# Redesigning a minibinder against a Legionella DUF2384 protein

Target, a DUF2384 domain-containing protein from Legionella (possibly a single domain of it): MQTNIRSLQSIPDEVVWKSLTNLVERFDLKESEARILMGDMPRSTYTSHKAKLNRDQKERVSYLLGIYKSLRILFEDGEQARTWINRKNDLPPFKGLTPKEYMLEGGMVRLADVRKFLDFWRGY

Starting binder, 65 residues: DDEGENAYDSFGKVVERFKEKVRKVLKEGKEKGMSKEEVRKKIRKLLKDYKKKQKKFLKKYLYNV

Co-folded model of the target and the binder:
Amino acid sequence: MQTNIRSLQSIPDEVVWKSLTNLVERFDLKESEARILMGDMPRSTYTSHKAKLNRDQKERVSYLLGIYKSLRILFEDGEQARTWINRKNDLPPFKGLTPKEYMLEGGMVRLADVRKFLDFWRGY
Amino acid sequence: DDEGENAYDSFGKVVERFKEKVRKVLKEGKEKGMSKEEVRKKIRKLLKDYKKKQKKFLKKYLYNV
Repeated sequence: MQTNIRSLQSIPDEVVWKSLTNLVERFDLKESEARILMGDMPRSTYTSHKAKLNRDQKERVSYLLGIYKSLRILFEDGEQARTWINRKNDLPPFKGLTPKEYMLEGGMVRLADVRKFLDFWRGY
Repeated sequence: DDEGENAYDSFGKVVERFKEKVRKVLKEGKEKGMSKEEVRKKIRKLLKDYKKKQKKFLKKYLYNV
């Protein structure tokens, strides 16, 4: 992944859609969950996999990709990495929610919160 | 909350101590004219020790929650 902002907006929509598709598969997300995480993406837009993606949507995919990559670093076992978002976590910011529940209940700030949580445990 | 604060505080201290040790190695390397490889070797040892401590926290607060 690019380590800076320059590549986010220059990434072709089709590459971002492919990344989203892979993330949905890796995290075993339902269509409804994926659409919520993309900022309440309309179903027709989601199923097209061809719609032009706006900046917010590309940022959301970037956060989700960063979350997945951090999990793969933190967990030696890929199954443990992929399922983490479904495990209840008592630490802030989750306070008893699963990370998936936490992200589904809010906007892009919550995606960033999960990314920061994982960055902390990576030692950043 | 108490458990959350203790977890963050405790791991935060581990991270800060690791960063301080790295800073000291870099300062020593500059002062003694150490090779890049010798500095890397010392930092790798520090990183290994840090990773052991990190793994204990991950097991308690990330894997098991």

The site combines hydrophobic side chains on the target's helices, including L74, W84, F117, F120 and W121, with loop residues such as F75, E76, N89 to P92, and G123. The binder meets it with two helices and a short terminal loop. All structures and binding outcomes here come from a model, and none has been measured. Each variant is built on the incumbent, the best design so far, and compared with it.

## F11W+Q54L

Binder F11, in helix 1, packs against target F120 and W121. Q54, in helix 2, hydrogen-bonds to the backbone of target W121. Predicted affinity is far lower, and both changes are dropped. The model finds no reliable binding mode. Tryptophan may be too bulky and leucine cannot make the hydrogen bond, but the two effects are not separable.

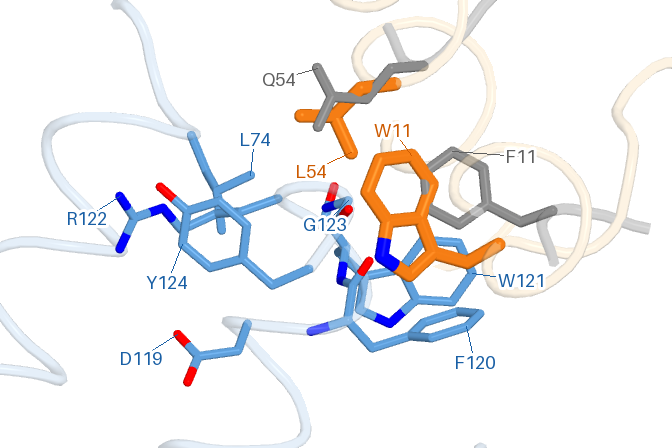
F11W+Q54L overlaid on the earlier pose near target F120, W121 and R122, with old side chains gray, new ones orange and target residues blue. Each close-up shows one of several predicted models, with close polar atoms joined by dashes; some don't hold up in repeat predictions, and the text doesn't count them.

## G12A

Binder G12, in helix 1, only grazes target F120. With alanine, predicted affinity is higher, and this variant becomes the incumbent. The added methyl group rests on F120. It probably fills a small gap, and alanine also suits a helix better than glycine does.

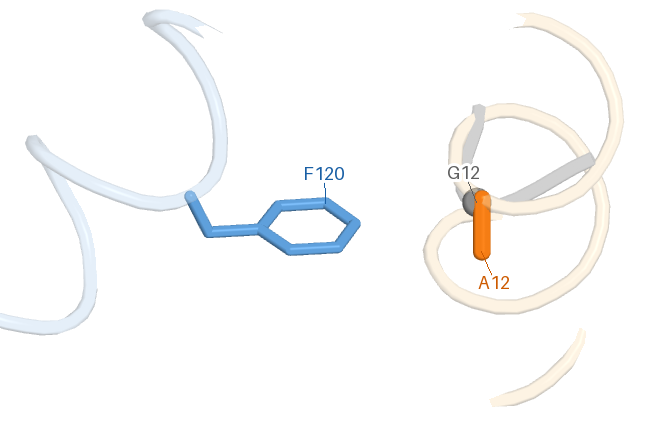
G12A beside target F120.

## F11L

In the incumbent, F11 lies against target F120, W121 and G123. The leucine variant is much less likely to bind, by the model, and is discarded. No dependable pose emerges. Leucine is still hydrophobic, so the ring's size and flat shape seem to matter against this aromatic surface.

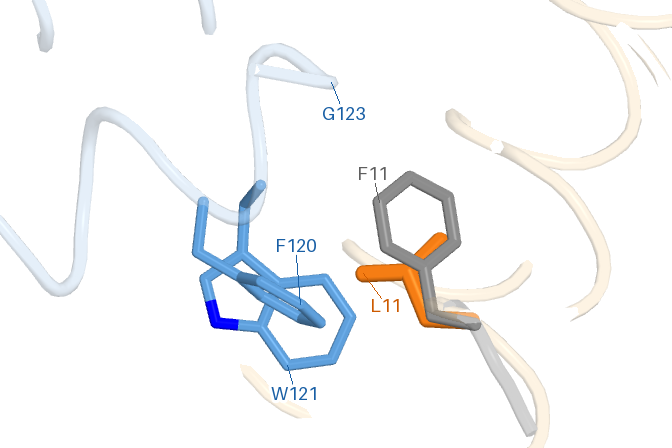
F11L overlaid on the earlier pose, with target F120, W121 and G123.

## Y50F+V65Q

Binder Y50, in helix 2, brushes target R122 and G123, while terminal V65 has no consistent partner in the incumbent. Predicted affinity rises, and both changes are kept. F50 remains on the fringe, but Q65 packs against target N89. A longer, polar side chain plausibly suits that loop, although removing the tyrosine hydroxyl could also contribute.

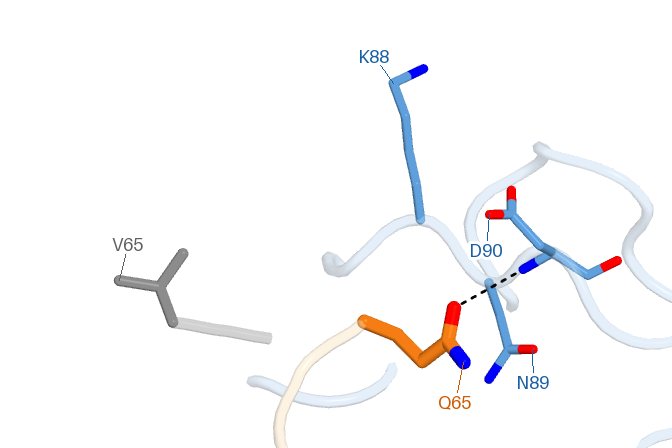
V65Q near target K88, N89 and D90, with the old binder overlaid on the new pose.

## Y8H+L58P

Binder Y8, in helix 1, packs against target P92, F117, F120 and W121 and hydrogen-bonds to the P92 backbone. L58, in helix 2, touches target L74. By the model, binding becomes far less likely, so the incumbent stays. The variant cannot be placed with confidence. Either change could be responsible: histidine is smaller and more polar than tyrosine, and proline disrupts helices.

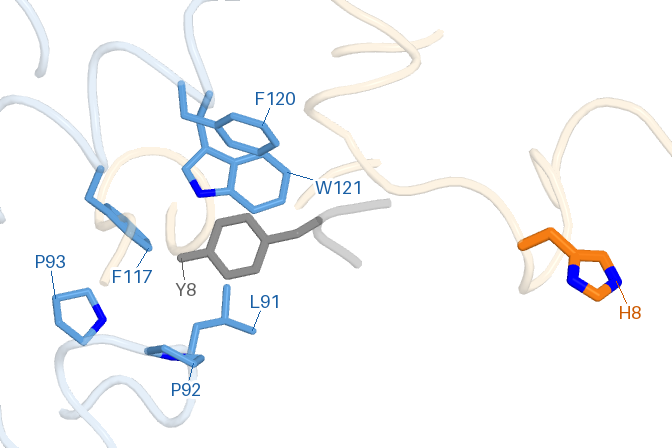
Y8H overlaid on the earlier pose, near target P92, F117, F120 and W121.

## A7F+L62M

Binder A7, in helix 1, sits just within reach of target L91 and W121. L62, in helix 2, nestles against target F75, F117 and W121. This pair has much lower predicted affinity and is rejected. With no trustworthy pose, the cause is uncertain. Phenylalanine may crowd the interface, or flexible methionine may fit less well than branched leucine.

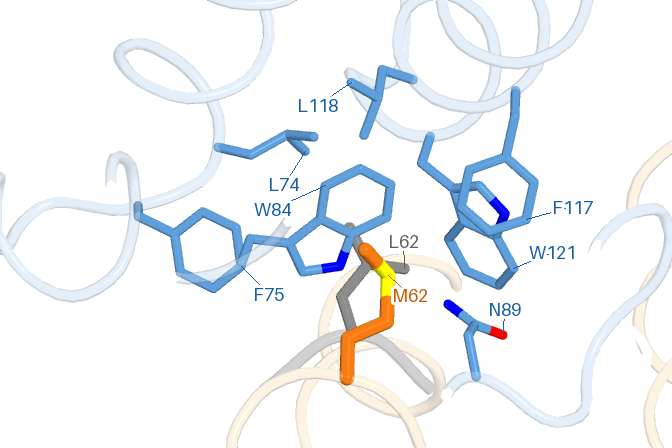
L62M among target F75, W84, F117 and W121.

## K56E

Binder K56, in helix 2, makes no lasting contact with the target. Reversing its charge leaves predicted affinity about the same, and the incumbent keeps its lysine. E56 finds no partner either, which probably explains the indifference.

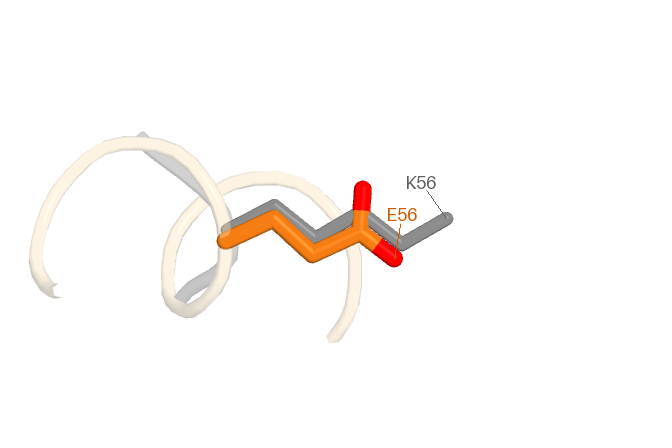
K56E, with no target residue close enough to be drawn.

## A7L+F11L

Binder A7 skims target L91 and W121, and F11 contacts target F120, W121 and G123. Predicted affinity falls steeply, and neither leucine is retained. Again the model settles on no convincing pose. F11L alone did as much, so this shows only that L7 does not rescue it.

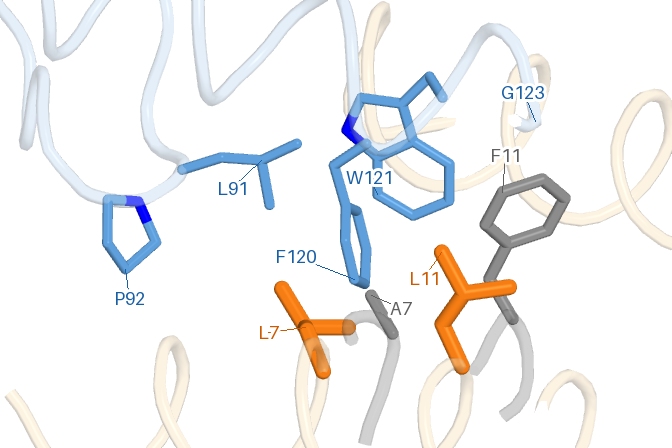
A7L+F11L near target L91, F120 and W121.

## V15K+Y63W

Binder V15, in helix 1, packs against target G123. Y63, in helix 2, leans on target F75 and hydrogen-bonds to the backbone of target L74. This variant is more likely to bind, by the model, and takes over as incumbent.

K15 hydrogen-bonds to the backbone of target F120 and Y124 while packing against F120 and G123. W63 spreads across target F75, Q80, W84 and R87, with a backbone hydrogen bond to R87. Binder L62 gains a backbone hydrogen bond to target W84, though F11 loses target G123 and Y61 loses target L91. Lysine's reach and tryptophan's broad ring may both help.

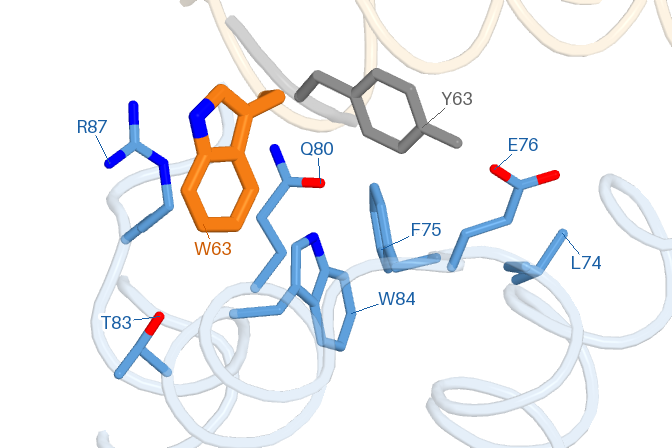
Y63W with target F75, Q80, W84 and R87.

## F11M+K15V

Binder F11 rests on target F120 and W121, and K15 bonds to the backbone of target F120 and Y124. The variant's predicted affinity is far lower, so it is set aside. No credible pose remains. Earlier incumbents tolerated V15, which casts suspicion on losing the F11 ring, but giving up lysine's hydrogen bonds may add to the cost.

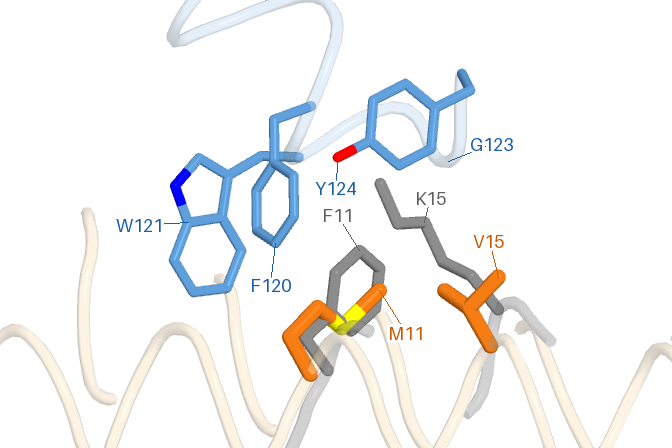
F11M+K15V near target F120, W121, G123 and Y124.

## Y8S

Binder Y8 now contacts target L91, F117, F120 and W121 and still bonds to the P92 backbone. Serine makes binding much less likely, by the model, and tyrosine stays. S8 touches only F120. Elsewhere, binder L58 picks up target W121, while Y61 loses a backbone hydrogen bond to target N89. Serine has a hydroxyl, but is evidently too short to fill the space or reach P92.

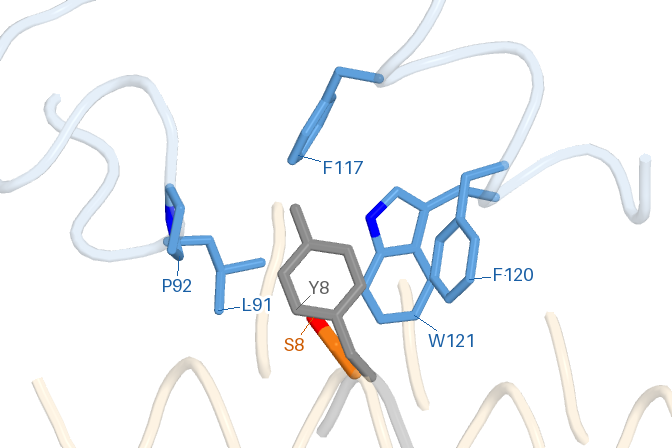
Y8S with target L91, P92, F117, F120 and W121.

## Y61F+Q65L

Binder Y61, in helix 2, packs against target W121 and has a backbone hydrogen bond with target N89, which Q65 also touches. Predicted affinity drops sharply, leaving the incumbent in place. F61 contacts target L91 instead, and L65 has no stable partner. Both changes remove polar groups beside a polar loop, a likely mismatch, though neither is tested alone.

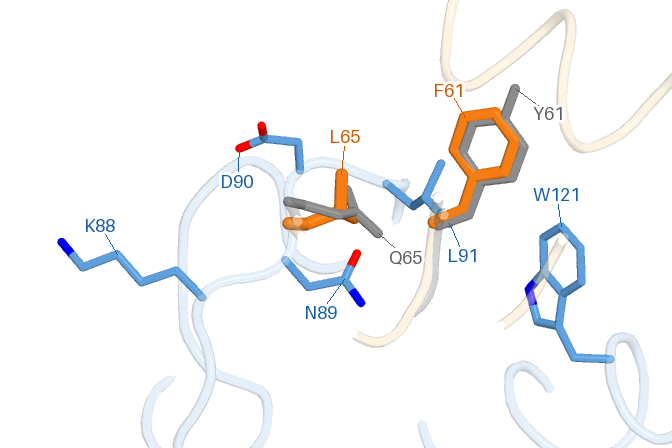
Y61F+Q65L near target N89, L91 and W121.

## Q54R+L58V

Binder Q54 hydrogen-bonds to the backbone of target W121 and R122, and L58 packs against target L74. Higher predicted affinity makes this variant the incumbent. R54 keeps the R122 bond and packs against L74 and R122, while V58 touches both L74 and target F75. Arginine offers a long stem for packing as well as a hydrogen-bonding tip, and the smaller valine may leave it room. The credit belongs to the pair.

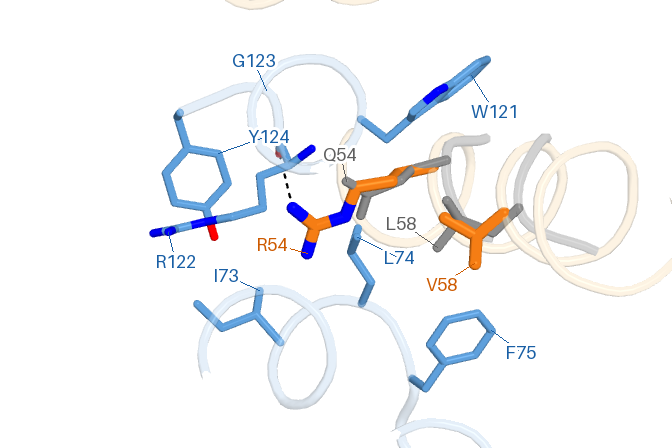
Q54R+L58V with target L74, F75, W121 and R122.

## K45A+W63Y

Binder K45, in helix 2, has no regular target contact, whereas W63 covers target F75, Q80, W84 and R87. The variant is less likely to bind, by the model, and is not kept. A45 makes no steady contact either. Y63 retains the other partners but misses W84, and binder Y61 loses its bond to target N89. That points toward position 63.

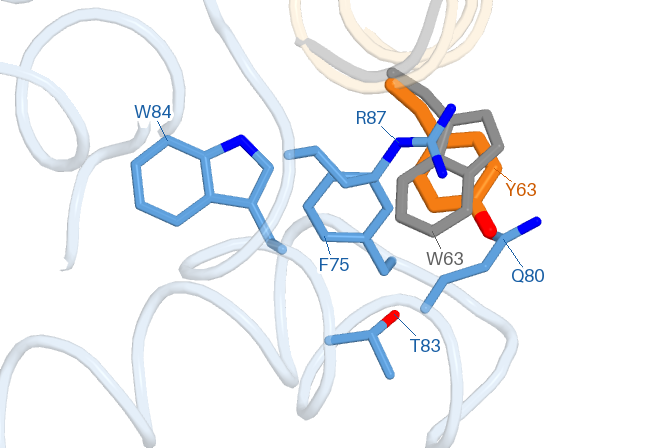
W63Y near target F75, Q80, W84 and R87.

## W63Y

Here binder W63, lying against target F75, Q80, W84 and R87, changes alone. Predicted affinity is lower, so tryptophan remains. The W84 contact and the Y61 bond to target N89 again disappear, and binder Q65 loses target D90. New packing of binder Y8 on target P92 and binder F50 on target G123 does not compensate. The larger ring probably helps by reaching W84.

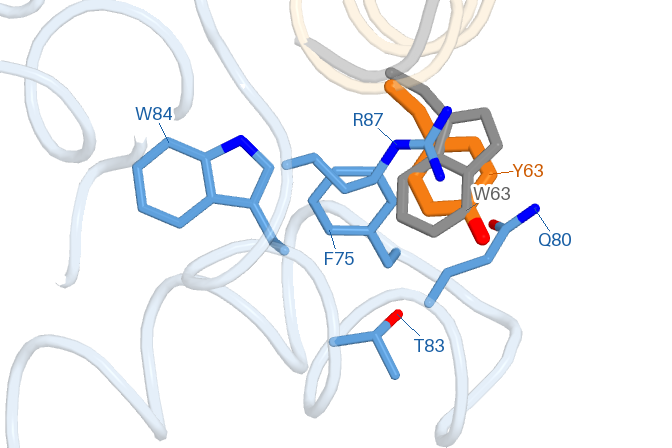
W63Y with target F75, Q80, T83, W84 and R87.

## G4Y+W63Y

Binder G4, in helix 1, lightly touches target L91, and W63 spans target F75, Q80, W84 and R87. Predicted affinity is much lower, and the incumbent stands. Y4 packs against target D90 and L91, but Y63 no longer packs against W84 or R87. Binder Y8 loses target F117, and Y61 loses target N89 and W121. Since W63Y alone costs less, the bulky Y4 may be pushing the binder out of position.

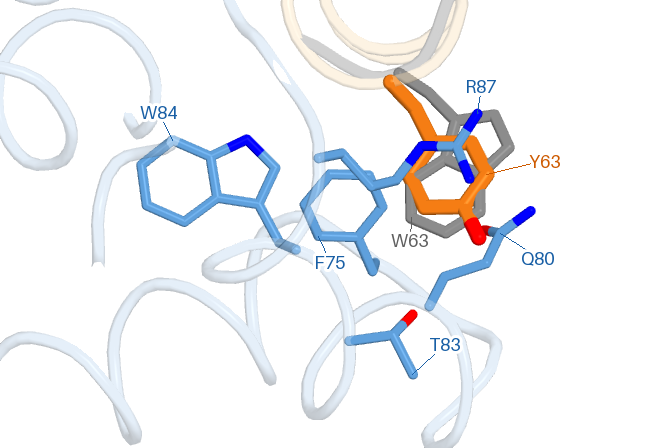
W63Y beside target F75, Q80, W84 and R87.

## The final design

The best design overall carries G12A+V15K+Y50F+Q54R+L58V+Y63W+V65Q. Its predicted affinity is far higher than the starting binder's, and the model is confident in its interface.

Final sequence: DDEGENAYDSFAKVKERFKEKVRKVLKEGKEKGMSKEEVRKKIRKLLKDFKKKRKKFVKKYLWNQ

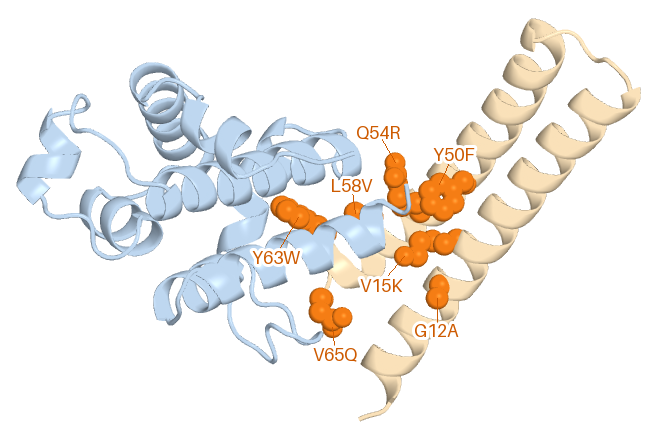
The final complex, with the target pale blue, the binder pale orange and side chains that differ from the start as orange spheres.

## What this target wants

The predictions favor an aromatic core against target F117, F120 and W121: tyrosine at binder position 8, which also bonds to the target P92 backbone, and phenylalanine at 11, with a small alanine beside it at 12. On helix 2, they favor tryptophan at 63, reaching target W84. Binder F57, V58, Y61 and L62 complete the hydrophobic face over target L74, F75, F117 and W121, though none is tested alone.

Around this core, the model prefers long polar side chains, each introduced as part of a pair: K15 and R54 bonding to the target backbone, and Q65 against target N89 and D90. Binder K55 keeps its salt bridge to target E76 but is never varied.

The predictions argue against shrinking positions 8, 11 or 63. On less direct evidence, they also disfavor bulk at 4 or 7, proline within helix 2, and stripping the polar groups from 61 and 65 together.